# Side-chain replacements in a minibinder against an actinomycete polyketide cyclase family protein

A tryptophan on a β-strand marks the binding site on the target, a polyketide cyclase/dehydrase/lipid transport protein from Actinomycetes. Other hydrophobic side chains, two arginines and a lysine share this surface, which a 93-residue minibinder faced with its third and fourth helices.

Target sequence: METITVERTIPAPVESVYDWCAETTHWQSSSWVLRNRLKQAGEPDRWGAGAVRSHLWSIGWFLEEVTAAERPRSMNYLVTQSFPPSRHGGGSMTFTEVPGGTRVTWVTEAEMRTPVARDLATRTIVKPLTRLVFGRILRQCERDLLRTS

Starting binder sequence: MVAESLRFLRRLLRSPSKSPSRRRERKIAAAIAAVARAQRRERRRGGGGRAGRRRLLAAIIDALFDLLDSDDLDEDERRDVWEFIQRMFAKYG

Backbone model:
Amino acid sequence: METITVERTIPAPVESVYDWCAETTHWQSSSWVLRNRLKQAGEPDRWGAGAVRSHLWSIGWFLEEVTAAERPRSMNYLVTQSFPPSRHGGGSMTFTEVPGGTRVTWVTEAEMRTPVARDLATRTIVKPLTRLVFGRILRQCERDLLRTS
Amino acid sequence: MVAESLRFLRRLLRSPSKSPSRRRERKIAAAIAAVARAQRRERRRGGGGRAGRRRLLAAIIDALFDLLDSDDLDEDERRDVWEFIQRMFAKYG
């Protein structure tokens, strides 16, 4: 199981950054995210705990459930199904107020389901591609929030 | 790209399923109808340019994504839809 961590500081208020990230349909502004859908709303917050989100990305399809959310500080999710098939240990986004804006720390755990060289394939292929997509999403968050400011 | 998408969806509809249901059939038929509507819409606009082709591809991917998200497909069918989306994006995207 590989741990993937991406961090970016976005010059915007923590509530704005959190809300953009929580409503994953905003991620479609990035060319690496083809489609996003809220398959099932959370309660009481439609994008919070209990929400089921479906992601169609350039690198795969992922179905995930938000397992915990504490706006505007953090959210946790679990990928319950994916193609290509992968084993998932869960993920989190954490939002920290810092000088100059909001630091987003995005962590996920994944392992490619290959019959051989599972750790190597995850480390050399899945991890770099996932870091790239996460980085592009956070860059798009910054672009979108700066455009409205 | 439309002809390919309709061939894929029609084959999916006719194929034996591990999870057969009327809901499954309706969802696949809805995807077929959505692709056909998108094609008609682009023909009315005089489409054929790069922008028209991009809008048509987007509508096709939307229809396929709605189907991919459906609870009514078995795992093999869901994989087939996902792989088809990837082929369409690679070829026309």

All structures and binding effects described here were predicted, and none was measured. Each variant was made from, and compared with, the working design, meaning the best binder up to that point.

## 1. L68→Y/I85→M

This pair of replacements was computed to be strongly unfavorable. L68 in helix 3 had rested on target W61, and I85 in helix 4 on target L56, but the variant could not be placed reliably. Tyrosine may have crowded the tryptophan, although the two effects were not separated.

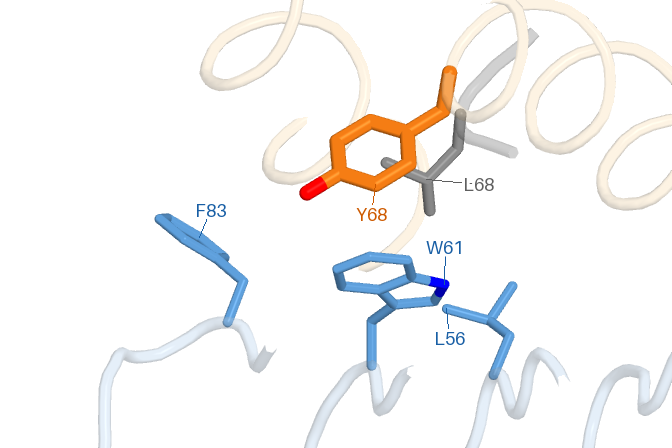
L68→Y near target L56, W61 and F83, with the old side chain in gray, the new one in orange and target residues in blue. Dashes in these pictures mark polar contacts in a single prediction; the text counts only contacts that most of the models share.

## 2. W82→H

Histidine at position 82 was computed to be highly unfavorable. From helix 4, the binder's tryptophan had covered target G60, W61, F83 and P84. No dependable complex emerged with histidine, whose smaller, more polar ring probably suited this hydrophobic patch poorly.

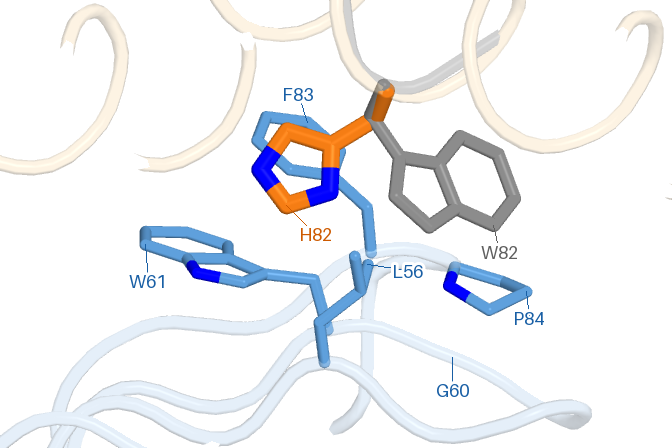
W82→H laid onto the earlier design's pose, beside target G60, W61, F83 and P84.

## 3. R79→G

The computed effect of R79→G was neutral. Glycine lost nearly all of the contact between this helix 4 position and target F83, suggesting that it contributed little. Like every neutral replacement, it was not carried forward.

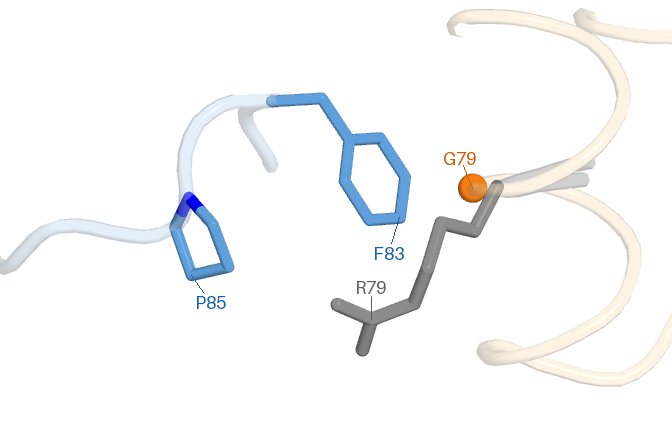
R79→G with target F83 and P85.

## 4. R78→Y

R78→Y was computed to be very unfavorable. The arginine in helix 4 had lain against target W61 and F83, whereas the variant had no well-defined binding mode. A rigid ring may not have fitted where a flexible chain did.

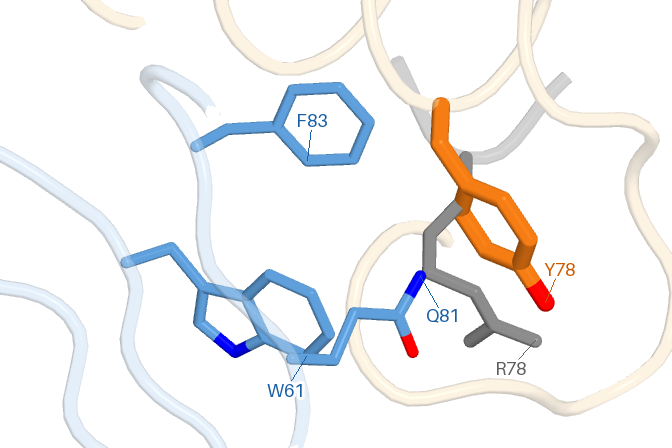
R78→Y beside target W61, Q81 and F83.

## 5. I85→V

Shortening I85 to valine left predicted binding essentially unchanged. Both branched, nonpolar side chains met target L56, so the extra carbon of isoleucine appeared dispensable.

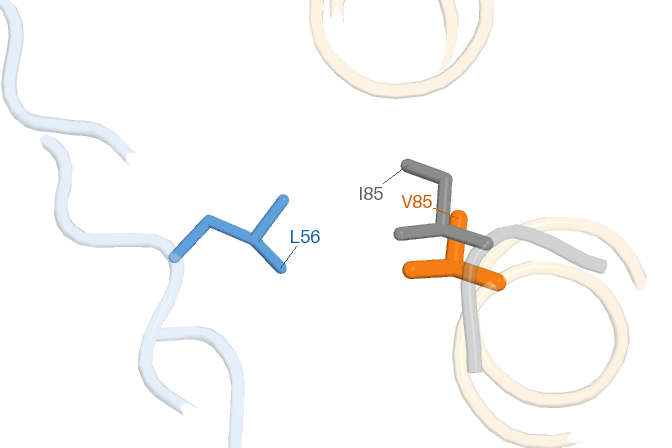
I85→V next to target L56.

## 6. A58→T/D71→N

Together, these replacements were computed to be neutral. Position 58 in helix 3 only grazed target R35 with either side chain. Asparagine gave up the salt bridge from loop residue D71 to target K39, which suggested that this charge pair was not essential.

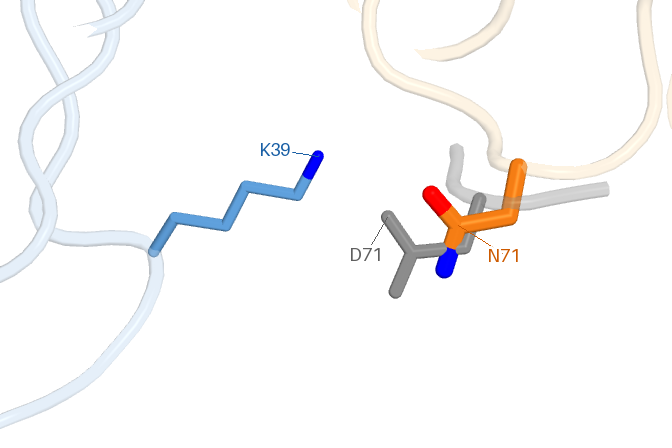
D71→N with target K39.

## 7. A58→L

Leucine at position 58 made no appreciable computed difference. Despite its size, it engaged target R35 no more than alanine had, as expected for a position at the rim of the interface.

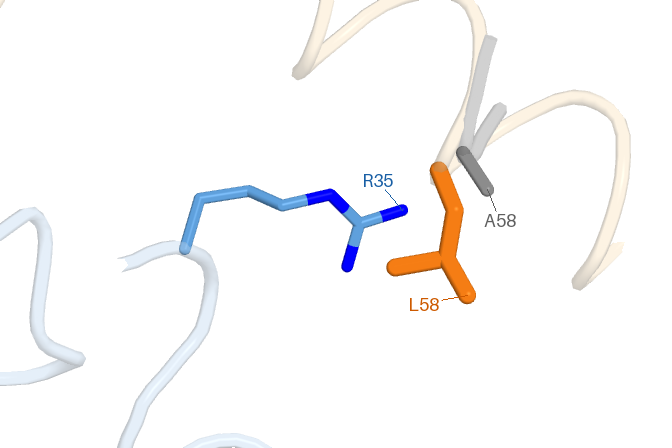
A58→L near target R35.

## 8. W82→I/F89→L

This double replacement in helix 4 was computed to be neutral. I82 kept contact with target W61 and F83 but not G60 or P84, and L89 scarcely reached target L34, on which F89 had rested. Set against the histidine result, this suggested that hydrophobic character mattered more at position 82 than an aromatic ring.

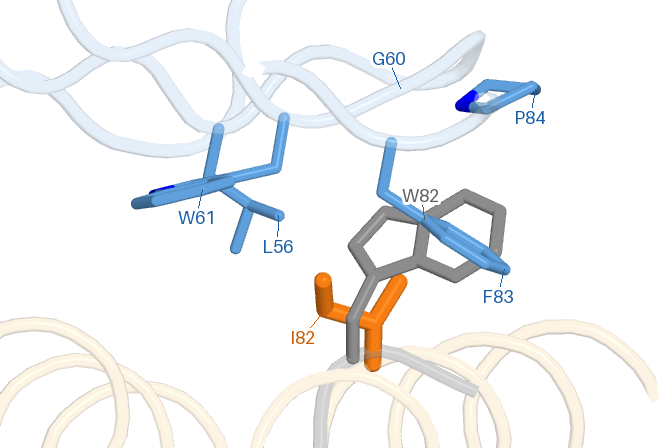
W82→I among target L56, G60, W61, F83 and P84.

## 9. L68→R

Arginine at position 68 was computed to be strongly unfavorable. Leucine had offered target W61 a compact nonpolar partner, and without it the model found no convincing complex. Burying a charge was a plausible cause, as was bulk, which the earlier tyrosine also added.

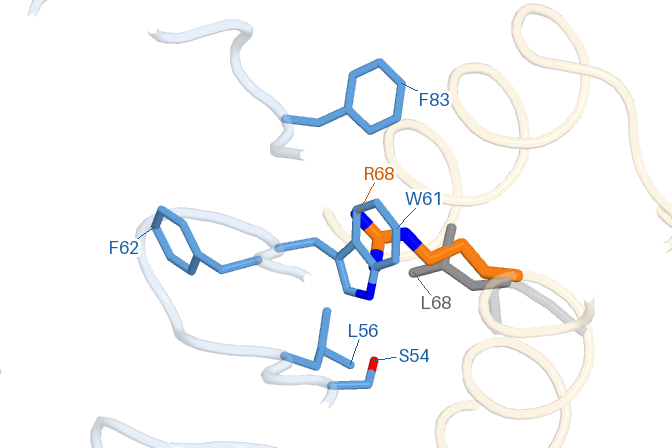
L68→R laid onto the earlier design's pose, near target S54, L56, W61 and F83.

## 10. R78→K

R78→K was computed to be strongly favorable and gave a new working design. Lysine left target W61 but stayed on target F83, which also gained contacts from binder L68 and E75. The slimmer side chain may have let these neighbors settle closer, outweighing its proximity to the positive charge of target K39.

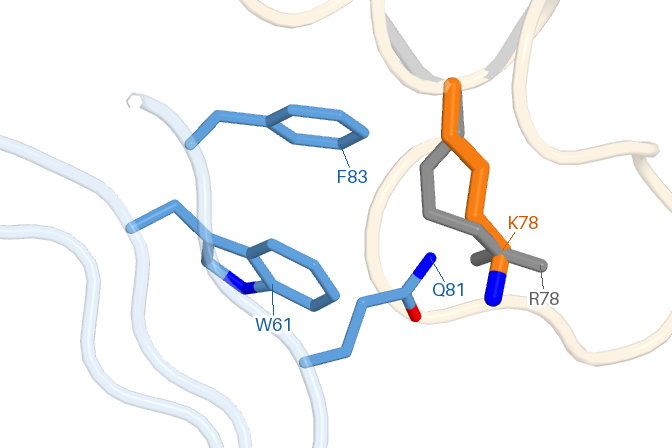
R78→K with target W61, Q81 and F83.

## 11. E75→M

The prediction for E75→M was neutral. Methionine preserved the contact from this helix 4 position to target F83 and added one with target Q81, but the extra packing brought no evident benefit.

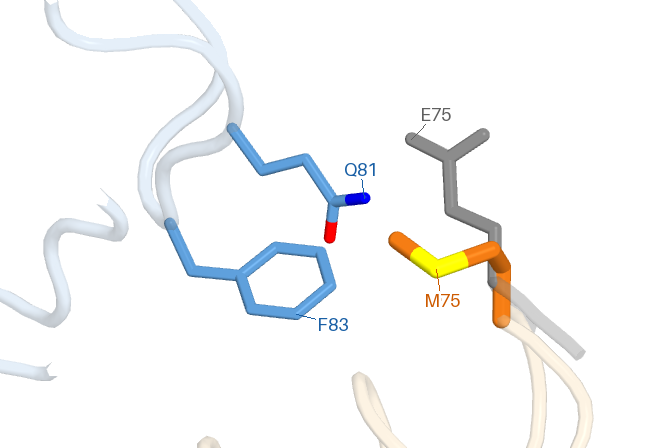
E75→M beside target Q81 and F83.

## 12. F65→G

Replacing F65 with glycine was computed to be highly favorable, and the variant became the working design. The ring had projected from helix 3 onto target R35, R37, S54 and L56. Glycine instead formed a backbone hydrogen bond to target R35. Binder D62 gained packing and a backbone hydrogen bond with the same arginine, and binder I61 reached target L34.

Salt bridges from binder D66 and D69 to target R37 were lost, as was the contact of binder W82 with target P84. Despite its many contacts, the ring had probably held the helix away from the target strand.

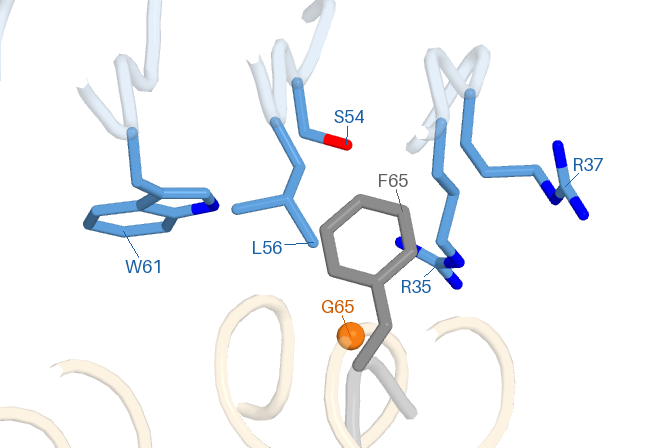
F65→G among target R35, R37, S54, L56 and W61.

## 13. G65→Y

Tyrosine at position 65 was computed to be very unfavorable. It lay against target R35, R37 and L56, hydrogen-bonded to target S54, and restored the contacts with target R37 and P84 lost elsewhere in design 12. However, the backbone hydrogen bonds to target R35 disappeared, along with the packing gained by binder I61 and D62. Close approach of the helix thus seemed worth more than the contacts of either aromatic ring.

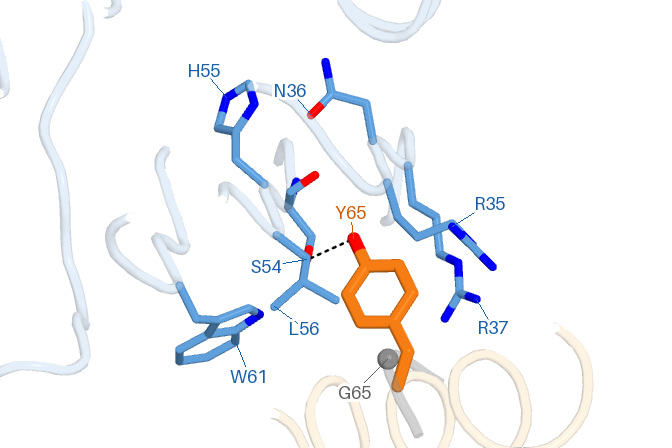
G65→Y near target R35, R37, S54 and L56.

## 14. K78→G/I85→T

This combination was computed to be unfavorable. G78 largely lost the contact that lysine had made with target F83, while T85 still met target L56. Lost packing, a more flexible helix or a hydroxyl beside the leucine could each have contributed.

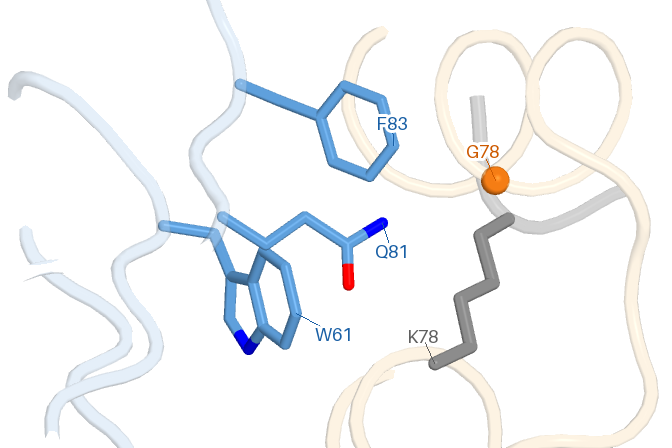
K78→G with target W61, Q81 and F83.

## 15. E75→N

E75→N was computed to be neutral. Glutamate by now only brushed target Q81 and F83, and asparagine hydrogen-bonded to the former. Binder W82 gained contact with target I59 while binder F89 left target S58, changes that may have offset one another.

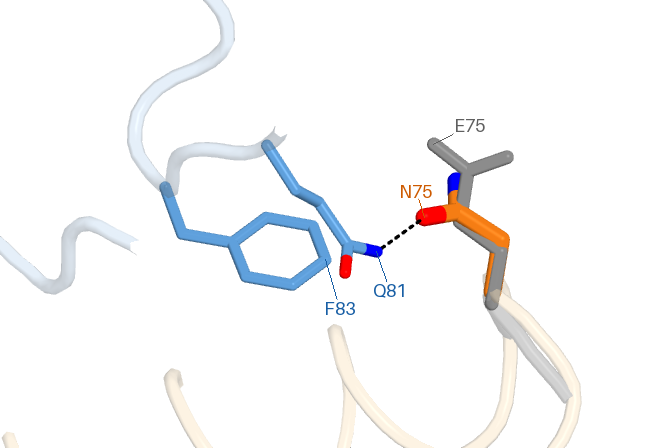
E75→N next to target Q81 and F83.

## 16. D62→Q/R79→M

Predicted binding held steady with this pair. Q62 exchanged salt bridges to target R35 and R37 for hydrogen bonds and added another to the backbone of target L34, so an uncharged polar group appeared able to serve here. M79 kept the contact with target F83 and extended to target P85.

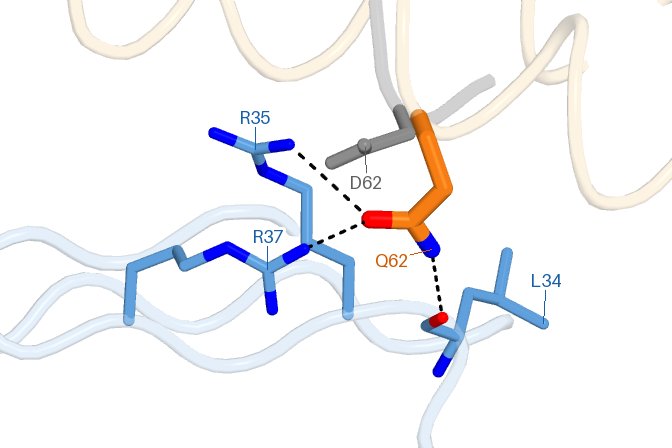
D62→Q beside target L34, R35 and R37.

## 17. E75→M/F89→L

These two replacements were computed to be favorable and entered the working design. M75 settled against target Q81 and F83, which glutamate had hardly reached, and binder K78 gained a hydrogen bond to target Q81. L89 retained contact with target L34 but not S58. Closer packing around target F83 was a plausible explanation, but neither replacement was tested alone in this background, and both had appeared in neutral designs.

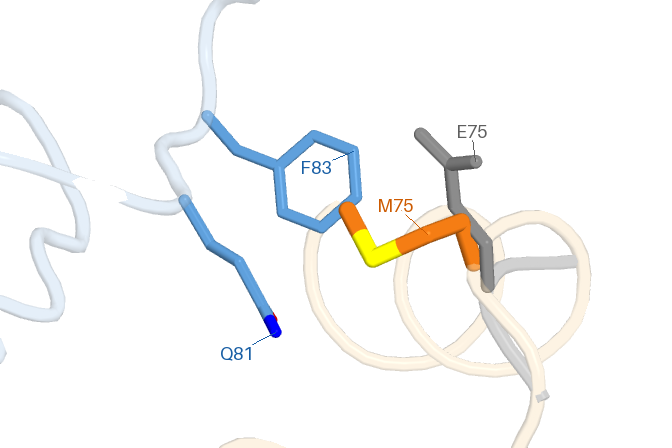
E75→M with target Q81 and F83.

## Final design and requirements of the site

Design 17 was the best overall. It carried F65→G/E75→M/R78→K/F89→L and was computed to be far more favorable than the starting binder.

Final binder sequence: MVAESLRFLRRLLRSPSKSPSRRRERKIAAAIAAVARAQRRERRRGGGGRAGRRRLLAAIIDALGDLLDSDDLDMDEKRDVWEFIQRMLAKYG

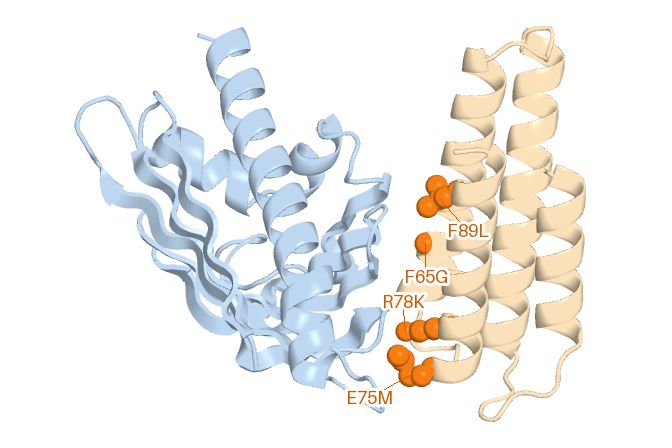
The final complex, with the target in pale blue, the binder in pale orange and side chains that differ from the start as orange spheres.

The predictions favored nonpolar cover for target W61 and F83, supplied by leucine at binder position 68 and tryptophan at 82, where isoleucine was also tolerated in one paired design. Lysine was the preferred residue at binder position 78. Methionine at 75 and leucine at 89 helped when introduced together.

Along the basic strand of the target, the predictions favored glycine at binder position 65, apparently because it let helix 3 approach closely. In the final model, binder D62, D66 and D69 all paired with target R35, and D69 also hydrogen-bonded to target K39, S54 and W61, although D66 and D69 were never varied. Binder positions 62 and 71 accepted uncharged amides in paired designs, and changes at 58 and 79 made little difference.

The choices to avoid, according to the predictions, were aromatic rings at binder positions 65 and 78, histidine at 82, and arginine or probably other bulky side chains at 68.